# Mutating an antibody against a BspA family surface protein

The target is a bacterial BspA family leucine-rich repeat surface protein: MGGMFDGASAFNQDISNWNVSSVTDMGGMFYRASDFNQDISGWNVVNVTEMGSMFYRASSFNQDLSNWNVSSVSSCSDFSTYSGITNTPLPTFTNCSP

The starting antibody Fv, numbered sequentially along each chain: VH: QVQLQESGPGLVKPSETLSLTCTVSGFTGSFGYFHWVRQAPGKGLEWLGVISRGGDTVYNTPFTSRLTISVDTSKNQFSLKLSSVTAADTAVYYCARGLPEIMEHWGQGTLVTVSS VL: EIVLTQSPDFQSVTPKEKVTITCRASQSIEAYLHWYQQKPDQSPKLLIKHVSTLLSGIPSRFSGSGSGTDFTLTINSLEAEDAATYYCQQILTTPFTFGQGTKLEIK

Predicted structure:
């Protein structure tokens, strides 16, 4: 029943300083990353078009991403479903329903 | 809109290999999971297995010795092969896609009959 | 493997009635459950995801509730077009098993 769904569960490295400004696809990036909770609110995501399931089952993740410019995102279903985000504002998606 | 279409022979002889292809269109992302589900006539749904675009698979336990699911990303296709079929493998076969384990988009299904 | 048991197996219903279908899991599946609708000679259609989230285009007369082992699909005022077989599915772990189905027919 292998590690198909378990590969990122222990990942929690500080990646806040990564330059993601040229990235266009973040779909599933932290899918099932159950330990991840680094502050990536400073990422420049202006060119991203795909964010579907980005934090799906990221059960420890609880960072405020409301300042992200997600105006180019056209796919965002289940963006934070089953994540640690419970009362933290989401990014303002205008071209899809998270 | 994501669309899926199953194709393949509708009649397969016992002991042979059932082979189906699912062609996916309208898909723009790289992330997702592709499933095969079957339904014997008059019966409920039976999950067969799942594959990622990267080719990682999980099969339902009774099928691990007979089932192969594969993906061809250059053609946006994934396939099912079920070896050593019997009449018990007669069913409507569906392919489905979703994010992540969610089967949101389904094909129309194709009936495969196993008969001499 | 996680077994899902639906109740009832079959129900003959009158339009405008409230209909309740239950799904019981053999162990806790928390909130990892979906509902599907399958009309005769059609493929299944995802109706409700994650217990209670209606898919786009699904009428508000449909609702879902529950957690742990006990889940409910409710049709608040049945319409003739709702005659179908309904399946629950758990997605906590593979194999992603389905309930046996509940068939609704119009009286």

All structures and mutation effects here come from computational prediction rather than measurement.

## Step 1: heavy-chain Leu99→Thr

Q: Heavy-chain Leu99, in CDR-H3, grazes the target's Gly52, Ser53, Ser77 and Asp78. What does a smaller, polar threonine do?

A: Predicted affinity is about the same, so the starting sequence remains the working design. Thr99 only brushes target Ser53, suggesting that leucine's other contacts add little.

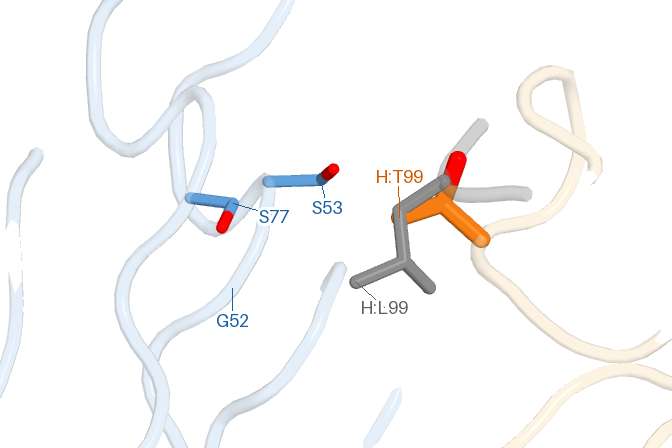
Heavy-chain Leu99→Thr, with the old side chain gray, the new one orange, and target Gly52, Ser53 and Ser77 blue. The close-ups each come from a single predicted structure, whose polar contacts are dashed; the discussion ignores those that don't recur across predictions.

## Step 2: light-chain Pro95→Tyr

Q: Light-chain Pro95, in CDR-L3, has no consistent target contact. Does tyrosine change anything?

A: Affinity is expected to stay level, and proline is kept. Tyrosine finds no lasting partner either.

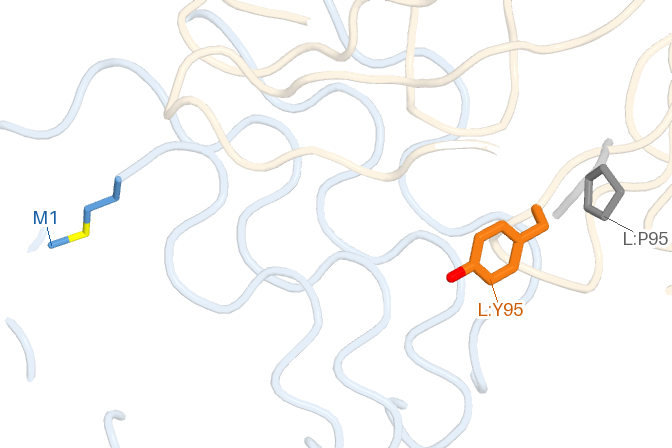
Light-chain Pro95→Tyr with target Met1.

## Step 3: heavy-chain Glu101→Phe

Q: Heavy-chain Glu101, in CDR-H3, lies against target Phe5 and Tyr31, hydrogen-bonds to Tyr31 and forms a salt bridge with Arg32. How does phenylalanine compare?

A: The variant is predicted to bind far more weakly and is dropped. Its placement is uncertain, but phenylalanine can form neither polar bond, which probably explains the loss.

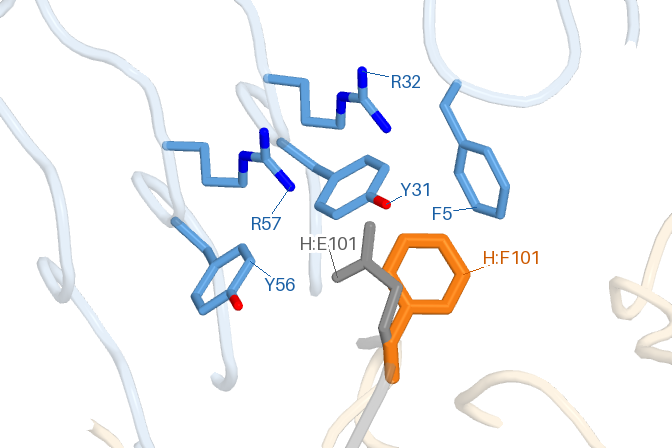
Heavy-chain Glu101→Phe overlaid on the earlier pose, with target Phe5, Tyr31 and Arg32.

## Step 4: heavy-chain Pro100→Asp

Q: Heavy-chain Pro100, in CDR-H3, rests against target Tyr31 and Tyr56. What happens with aspartate?

A: This mutation is expected to reduce affinity, so proline stays. No reliable pose emerges. A charge may suit these aromatic neighbours poorly, or the loop may need proline's rigidity.

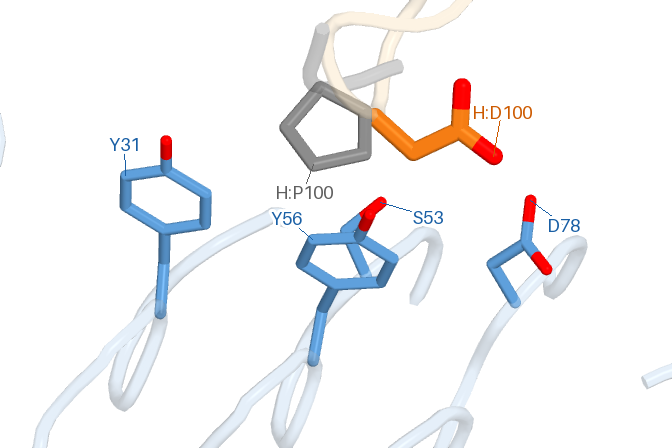
Heavy-chain Pro100→Asp overlaid on the earlier pose, with target Tyr31 and Tyr56.

## Step 5: heavy-chain Gly32→Thr, Tyr33→Ile and Ile102→Val

Q: In heavy-chain CDR-H1, Gly32 has no stable contact, while Tyr33 meets target Met4, Phe5 and Tyr31. Ile102, in CDR-H3, skims target Asp78. What do threonine, isoleucine and valine, respectively, do?

A: The variant is predicted to bind more tightly and becomes the working design. Thr32 still lacks a partner, Ile33 keeps target Met4 and Phe5, and Val102 still skims target Asp78. Heavy-chain Val50 and Val58 now reach target Phe5, and heavy-chain Leu99 meets target Gly52. Better hydrophobic packing may be responsible, though this step isolates no single mutation.

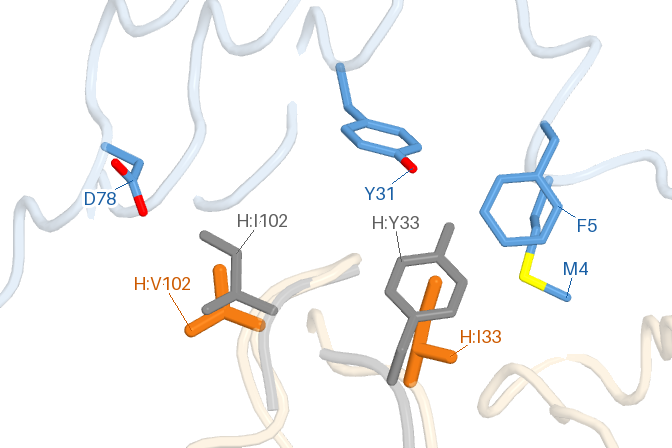
Heavy-chain Tyr33→Ile and Ile102→Val with target Met4, Phe5, Tyr31 and Asp78.

## Step 6: heavy-chain Val50→Ser

Q: Heavy-chain Val50, in CDR-H2, sits against target Met4 and Phe5. How does serine fare?

A: Little change in affinity is expected, and valine stays. Serine keeps target Phe5 but loses Met4, so that particular contact seems dispensable.

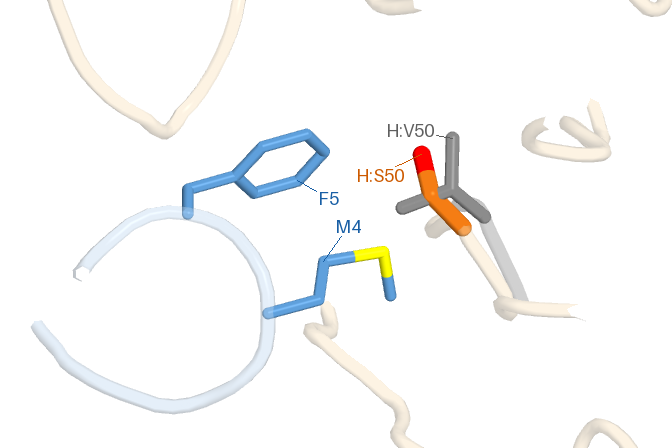
Heavy-chain Val50→Ser with target Met4 and Phe5.

## Step 7: heavy-chain Thr28→Ile, Ser52→Lys and Leu99→Ile

Q: Heavy-chain Thr28 (CDR-H1) grazes target Glu50, Ser52 (CDR-H2) meets target Met4, and Leu99 meets target Gly52. What if they become isoleucine, lysine and isoleucine?

A: Weaker binding is predicted, and the set is discarded. Ile28 and Lys52 hold no steady contacts, while Ile99 only brushes target Ser53 and Asp78. Heavy-chain Ile33 loses target Met4 and Phe5, so disruption of that patch is a plausible cause.

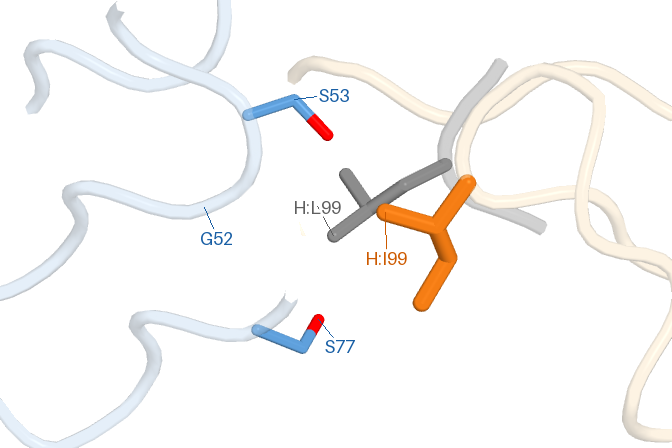
Heavy-chain Leu99→Ile with target Gly52, Ser53 and Ser77.

## Step 8: heavy-chain Leu99→Thr, light-chain Tyr32→Val and Phe96→Tyr

Q: Heavy-chain Leu99 meets target Gly52. Light-chain Tyr32 (CDR-L1) lies against target Arg57 and Tyr82, and light-chain Phe96 (CDR-L3) against target Phe5. What follows from threonine, valine and tyrosine?

A: Predicted binding is similar, so the working design stands. Thr99 and Val32 make only glancing contacts, and Tyr96 has no steady one. Heavy-chain Phe31 and Ser52 pick up target Phe5, perhaps compensating.

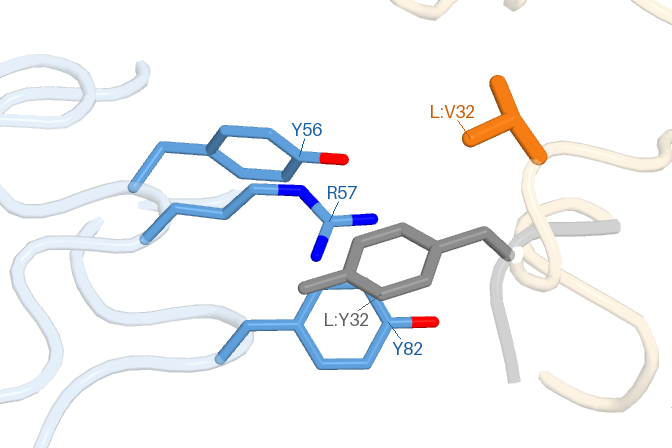
Light-chain Tyr32→Val with target Tyr56, Arg57 and Tyr82.

## Step 9: light-chain Leu92→Ile

Q: Light-chain Leu92, in CDR-L3, hydrogen-bonds to target Arg57 through its backbone. Does switching to isoleucine matter?

A: Expected affinity hardly moves, and leucine stays. Ile92 loses the bond and only skims target Arg32 and Arg57. New packing of heavy-chain Pro100 against target Ser53 and Tyr56 may offset this.

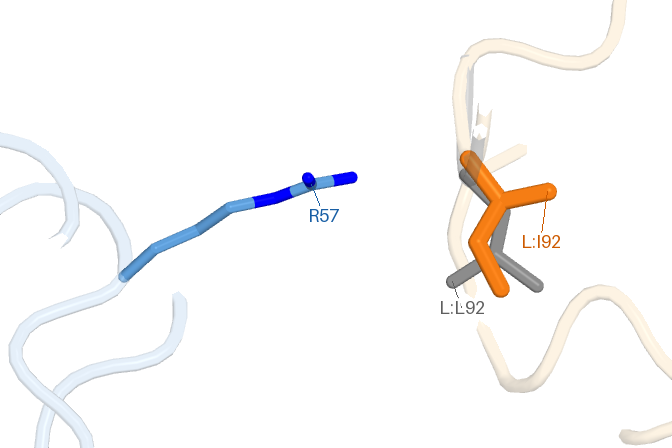
Light-chain Leu92→Ile with target Arg57.

## Step 10: light-chain Leu92→Trp

Q: What if the same leucine, with its backbone bond to target Arg57, becomes a bulky tryptophan?

A: The variant is predicted to bind about as tightly and is not kept. The backbone bond survives, though heavy-chain Glu101 loses a salt bridge to target Arg57. Side-chain identity appears to matter little here.

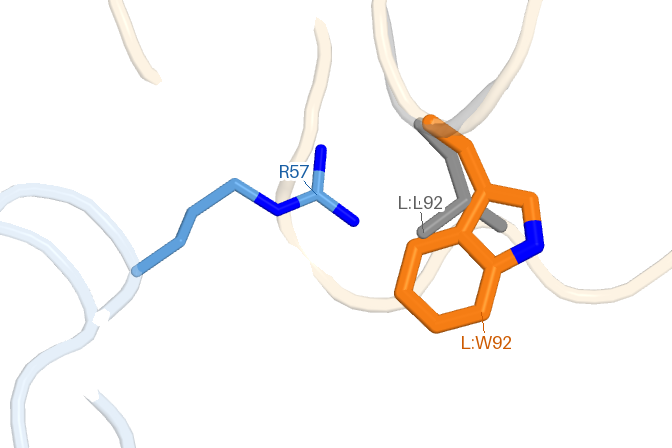
Light-chain Leu92→Trp with target Arg57.

## Step 11: heavy-chain Leu99→Thr

Q: Heavy-chain Leu99 rests against target Gly52 in the working design. What does threonine alone do in this background?

A: It is expected to enhance affinity and is carried forward. Thr99 merely brushes target Ser53, but heavy-chain Pro100 gains packing with target Phe5, and heavy-chain Glu101 with target Arg57. Light-chain His50 trades a hydrogen bond to target Tyr82 for one to Tyr56. The benefit seems indirect and dependent on surrounding residues, since steps 1 and 8 show none.

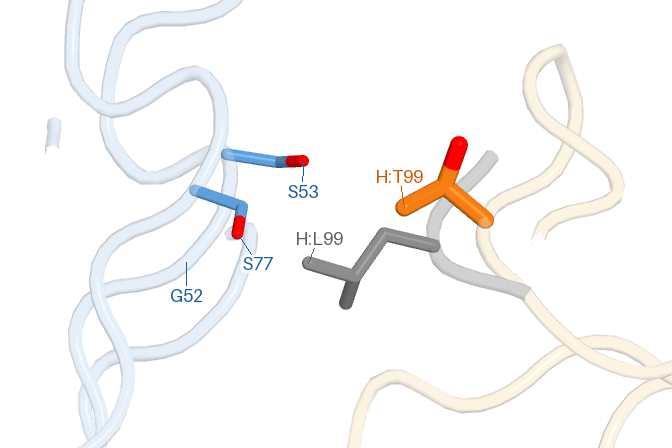
Heavy-chain Leu99→Thr with target Gly52, Ser53 and Ser77.

## Step 12: heavy-chain Ile33→Tyr

Q: Heavy-chain Ile33 now leans only on target Met4. What happens when the original tyrosine returns?

A: Tighter binding is predicted, and tyrosine joins the working design. It keeps target Met4, which heavy-chain Val58 now also reaches. The larger ring may help enclose the methionine.

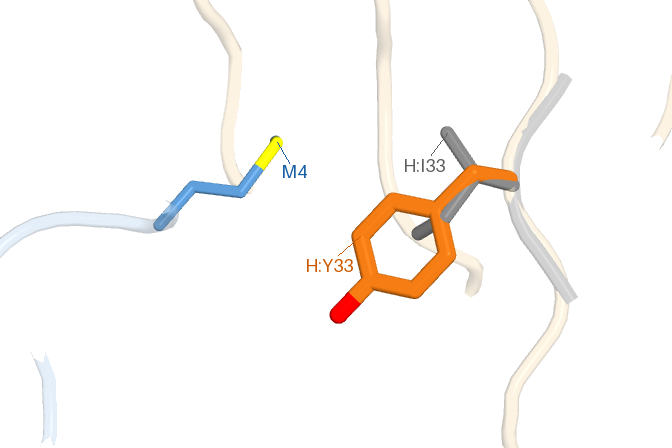
Heavy-chain Ile33→Tyr with target Met4.

## Step 13: light-chain Ile91→Val

Q: Light-chain Ile91, in CDR-L3, makes a backbone hydrogen bond to target Arg57. What does trimming it to valine do?

A: The mutation is expected to reduce affinity and is dropped. The bond fades to a glancing contact, and heavy-chain Val50 and light-chain Phe96 both lose target Phe5. Isoleucine's extra carbon may help position the loop.

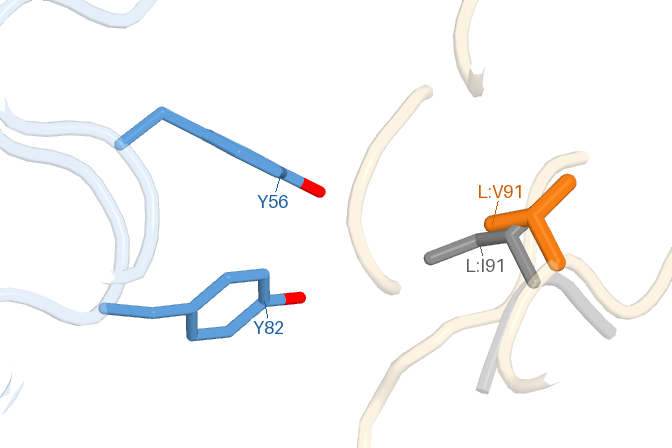
Light-chain Ile91→Val with target Tyr56 and Tyr82.

## Step 14: heavy-chain Ile51→Glu, Ser52→Glu and Asp56→Glu

Q: Heavy-chain Ile51, Ser52 and Asp56, in CDR-H2, each graze target Met4. What if all become glutamate?

A: Predicted affinity falls sharply, and none is kept. The glutamates find no stable partners. Heavy-chain Tyr33 gains a hydrogen bond to target Asp6 but loses Met4, and heavy-chain Val50 loses target Met4 and Phe5. Clustered charge probably suits this hydrophobic patch poorly.

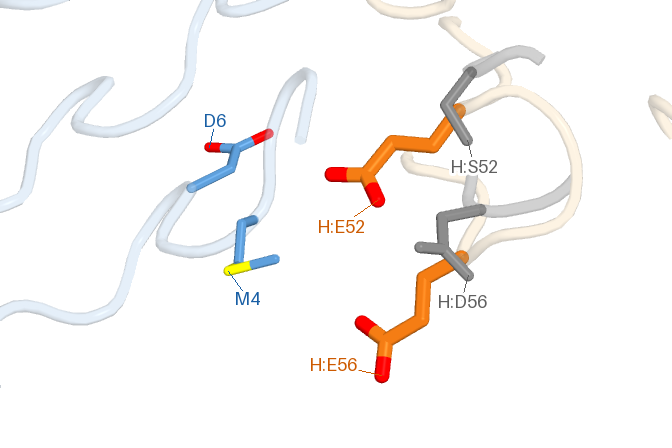
Heavy-chain Ser52→Glu and Asp56→Glu with target Met4 and Asp6.

## Step 15: heavy-chain Glu101→Thr

Q: Heavy-chain Glu101 now hydrogen-bonds to target Tyr31 and Tyr56 and forms salt bridges with Arg32 and Arg57. How does threonine compare?

A: It is expected to reduce affinity greatly, so glutamate stays. Only the bond to target Tyr31 remains. Together with step 3, this suggests that the site needs glutamate's charge and reach.

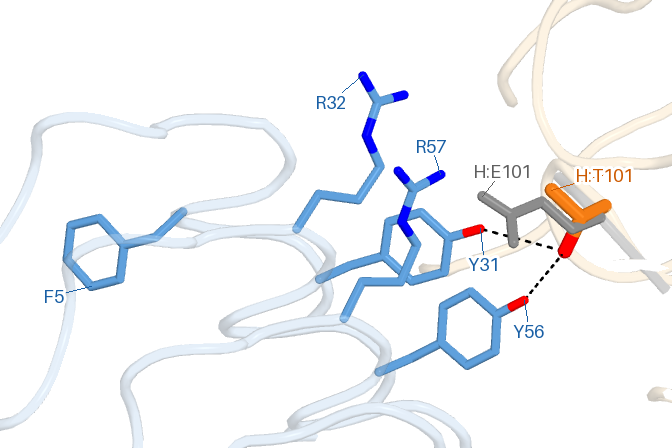
Heavy-chain Glu101→Thr with target Tyr31, Arg32, Tyr56 and Arg57.

## Step 16: light-chain Lys49→Tyr

Q: Light-chain Lys49, a framework residue, forms a salt bridge with target Asp78. What does tyrosine do there?

A: The variant is predicted to bind much more weakly and is set aside. It cannot be placed reliably, but losing the charge pair is the likely cause.

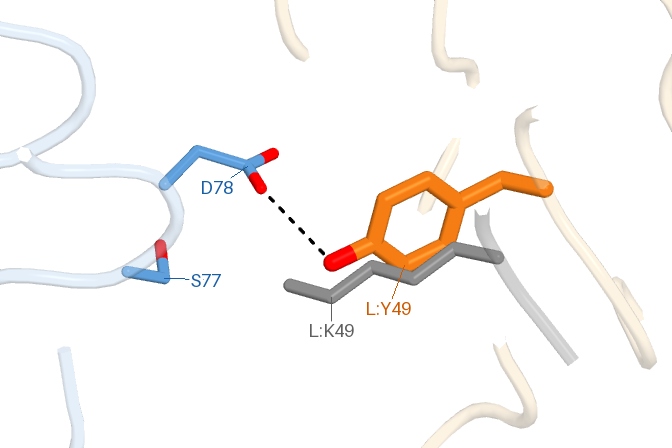
Light-chain Lys49→Tyr overlaid on the earlier pose, with target Ser77 and Asp78.

## Step 17: heavy-chain Ser30→Tyr, Phe31→Glu and Thr99→Ser

Q: In heavy-chain CDR-H1, Ser30 hydrogen-bonds to target Asp25, while Phe31 covers target Gly27, Gly28, Tyr31 and Ser53. Heavy-chain Thr99 brushes target Ser53. What do tyrosine, glutamate and serine do?

A: Far weaker binding is predicted, and the working design stands. Tyr30 lies over target Gly27, Gly28 and Ser53, Glu31 hydrogen-bonds to target Ser77, and Ser99 still brushes target Ser53. Losing the Asp25 bonds and phenylalanine's packing probably matters, though the effects cannot be separated.

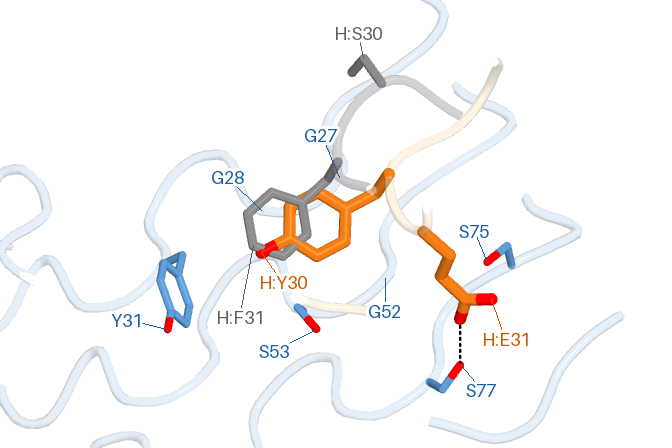
Heavy-chain Ser30→Tyr and Phe31→Glu with target Gly27, Gly28, Tyr31, Ser53 and Ser77.

## The final design

The best design comes from step 12: VH: QVQLQESGPGLVKPSETLSLTCTVSGFTGSFTYFHWVRQAPGKGLEWLGVISRGGDTVYNTPFTSRLTISVDTSKNQFSLKLSSVTAADTAVYYCARGTPEVMEHWGQGTLVTVSS VL: EIVLTQSPDFQSVTPKEKVTITCRASQSIEAYLHWYQQKPDQSPKLLIKHVSTLLSGIPSRFSGSGSGTDFTLTINSLEAEDAATYYCQQILTTPFTFGQGTKLEIK

It carries heavy-chain Gly32→Thr, Leu99→Thr and Ile102→Val, and is predicted to bind far more tightly than the start. Leu99→Thr alone is neutral, so the gain requires one or both of the others. None of the three makes substantial target contact, suggesting that they work by positioning their neighbours.

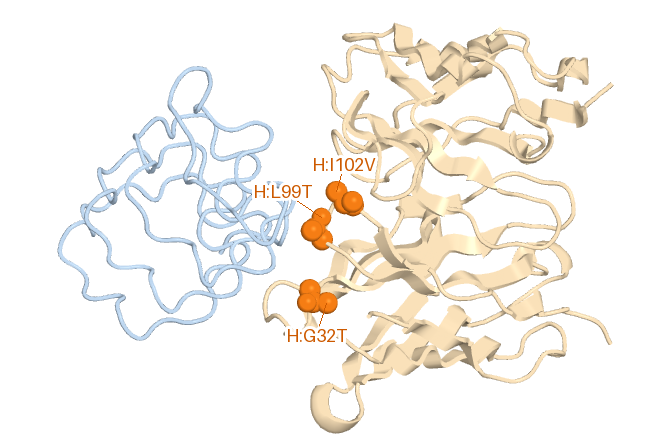
The final complex, with the target pale blue, the binder pale orange and side chains that differ from the start as orange spheres.

## What this target wants

The predictions favor matched charges: glutamate at heavy-chain 101 facing target Arg32 and Arg57, and lysine at light-chain 49 facing target Asp78. They favor hydrophobic cover for target Met4 and Phe5, supplied by heavy-chain Tyr33, Val50, Val58 and Pro100. They also prefer isoleucine at light-chain 91, and heavy-chain Thr99 alongside Thr32 and Val102.

The small, polar heavy-chain Ser30 and aromatic Phe31 look worth keeping, though they change only within a group. Light-chain His50 contacts the target extensively but is untested, while light-chain 92 and 95 tolerate the substitutions tried.

The predictions disfavor removing either charged anchor, replacing heavy-chain Pro100 with aspartate, or crowding glutamates beside target Met4 and Phe5.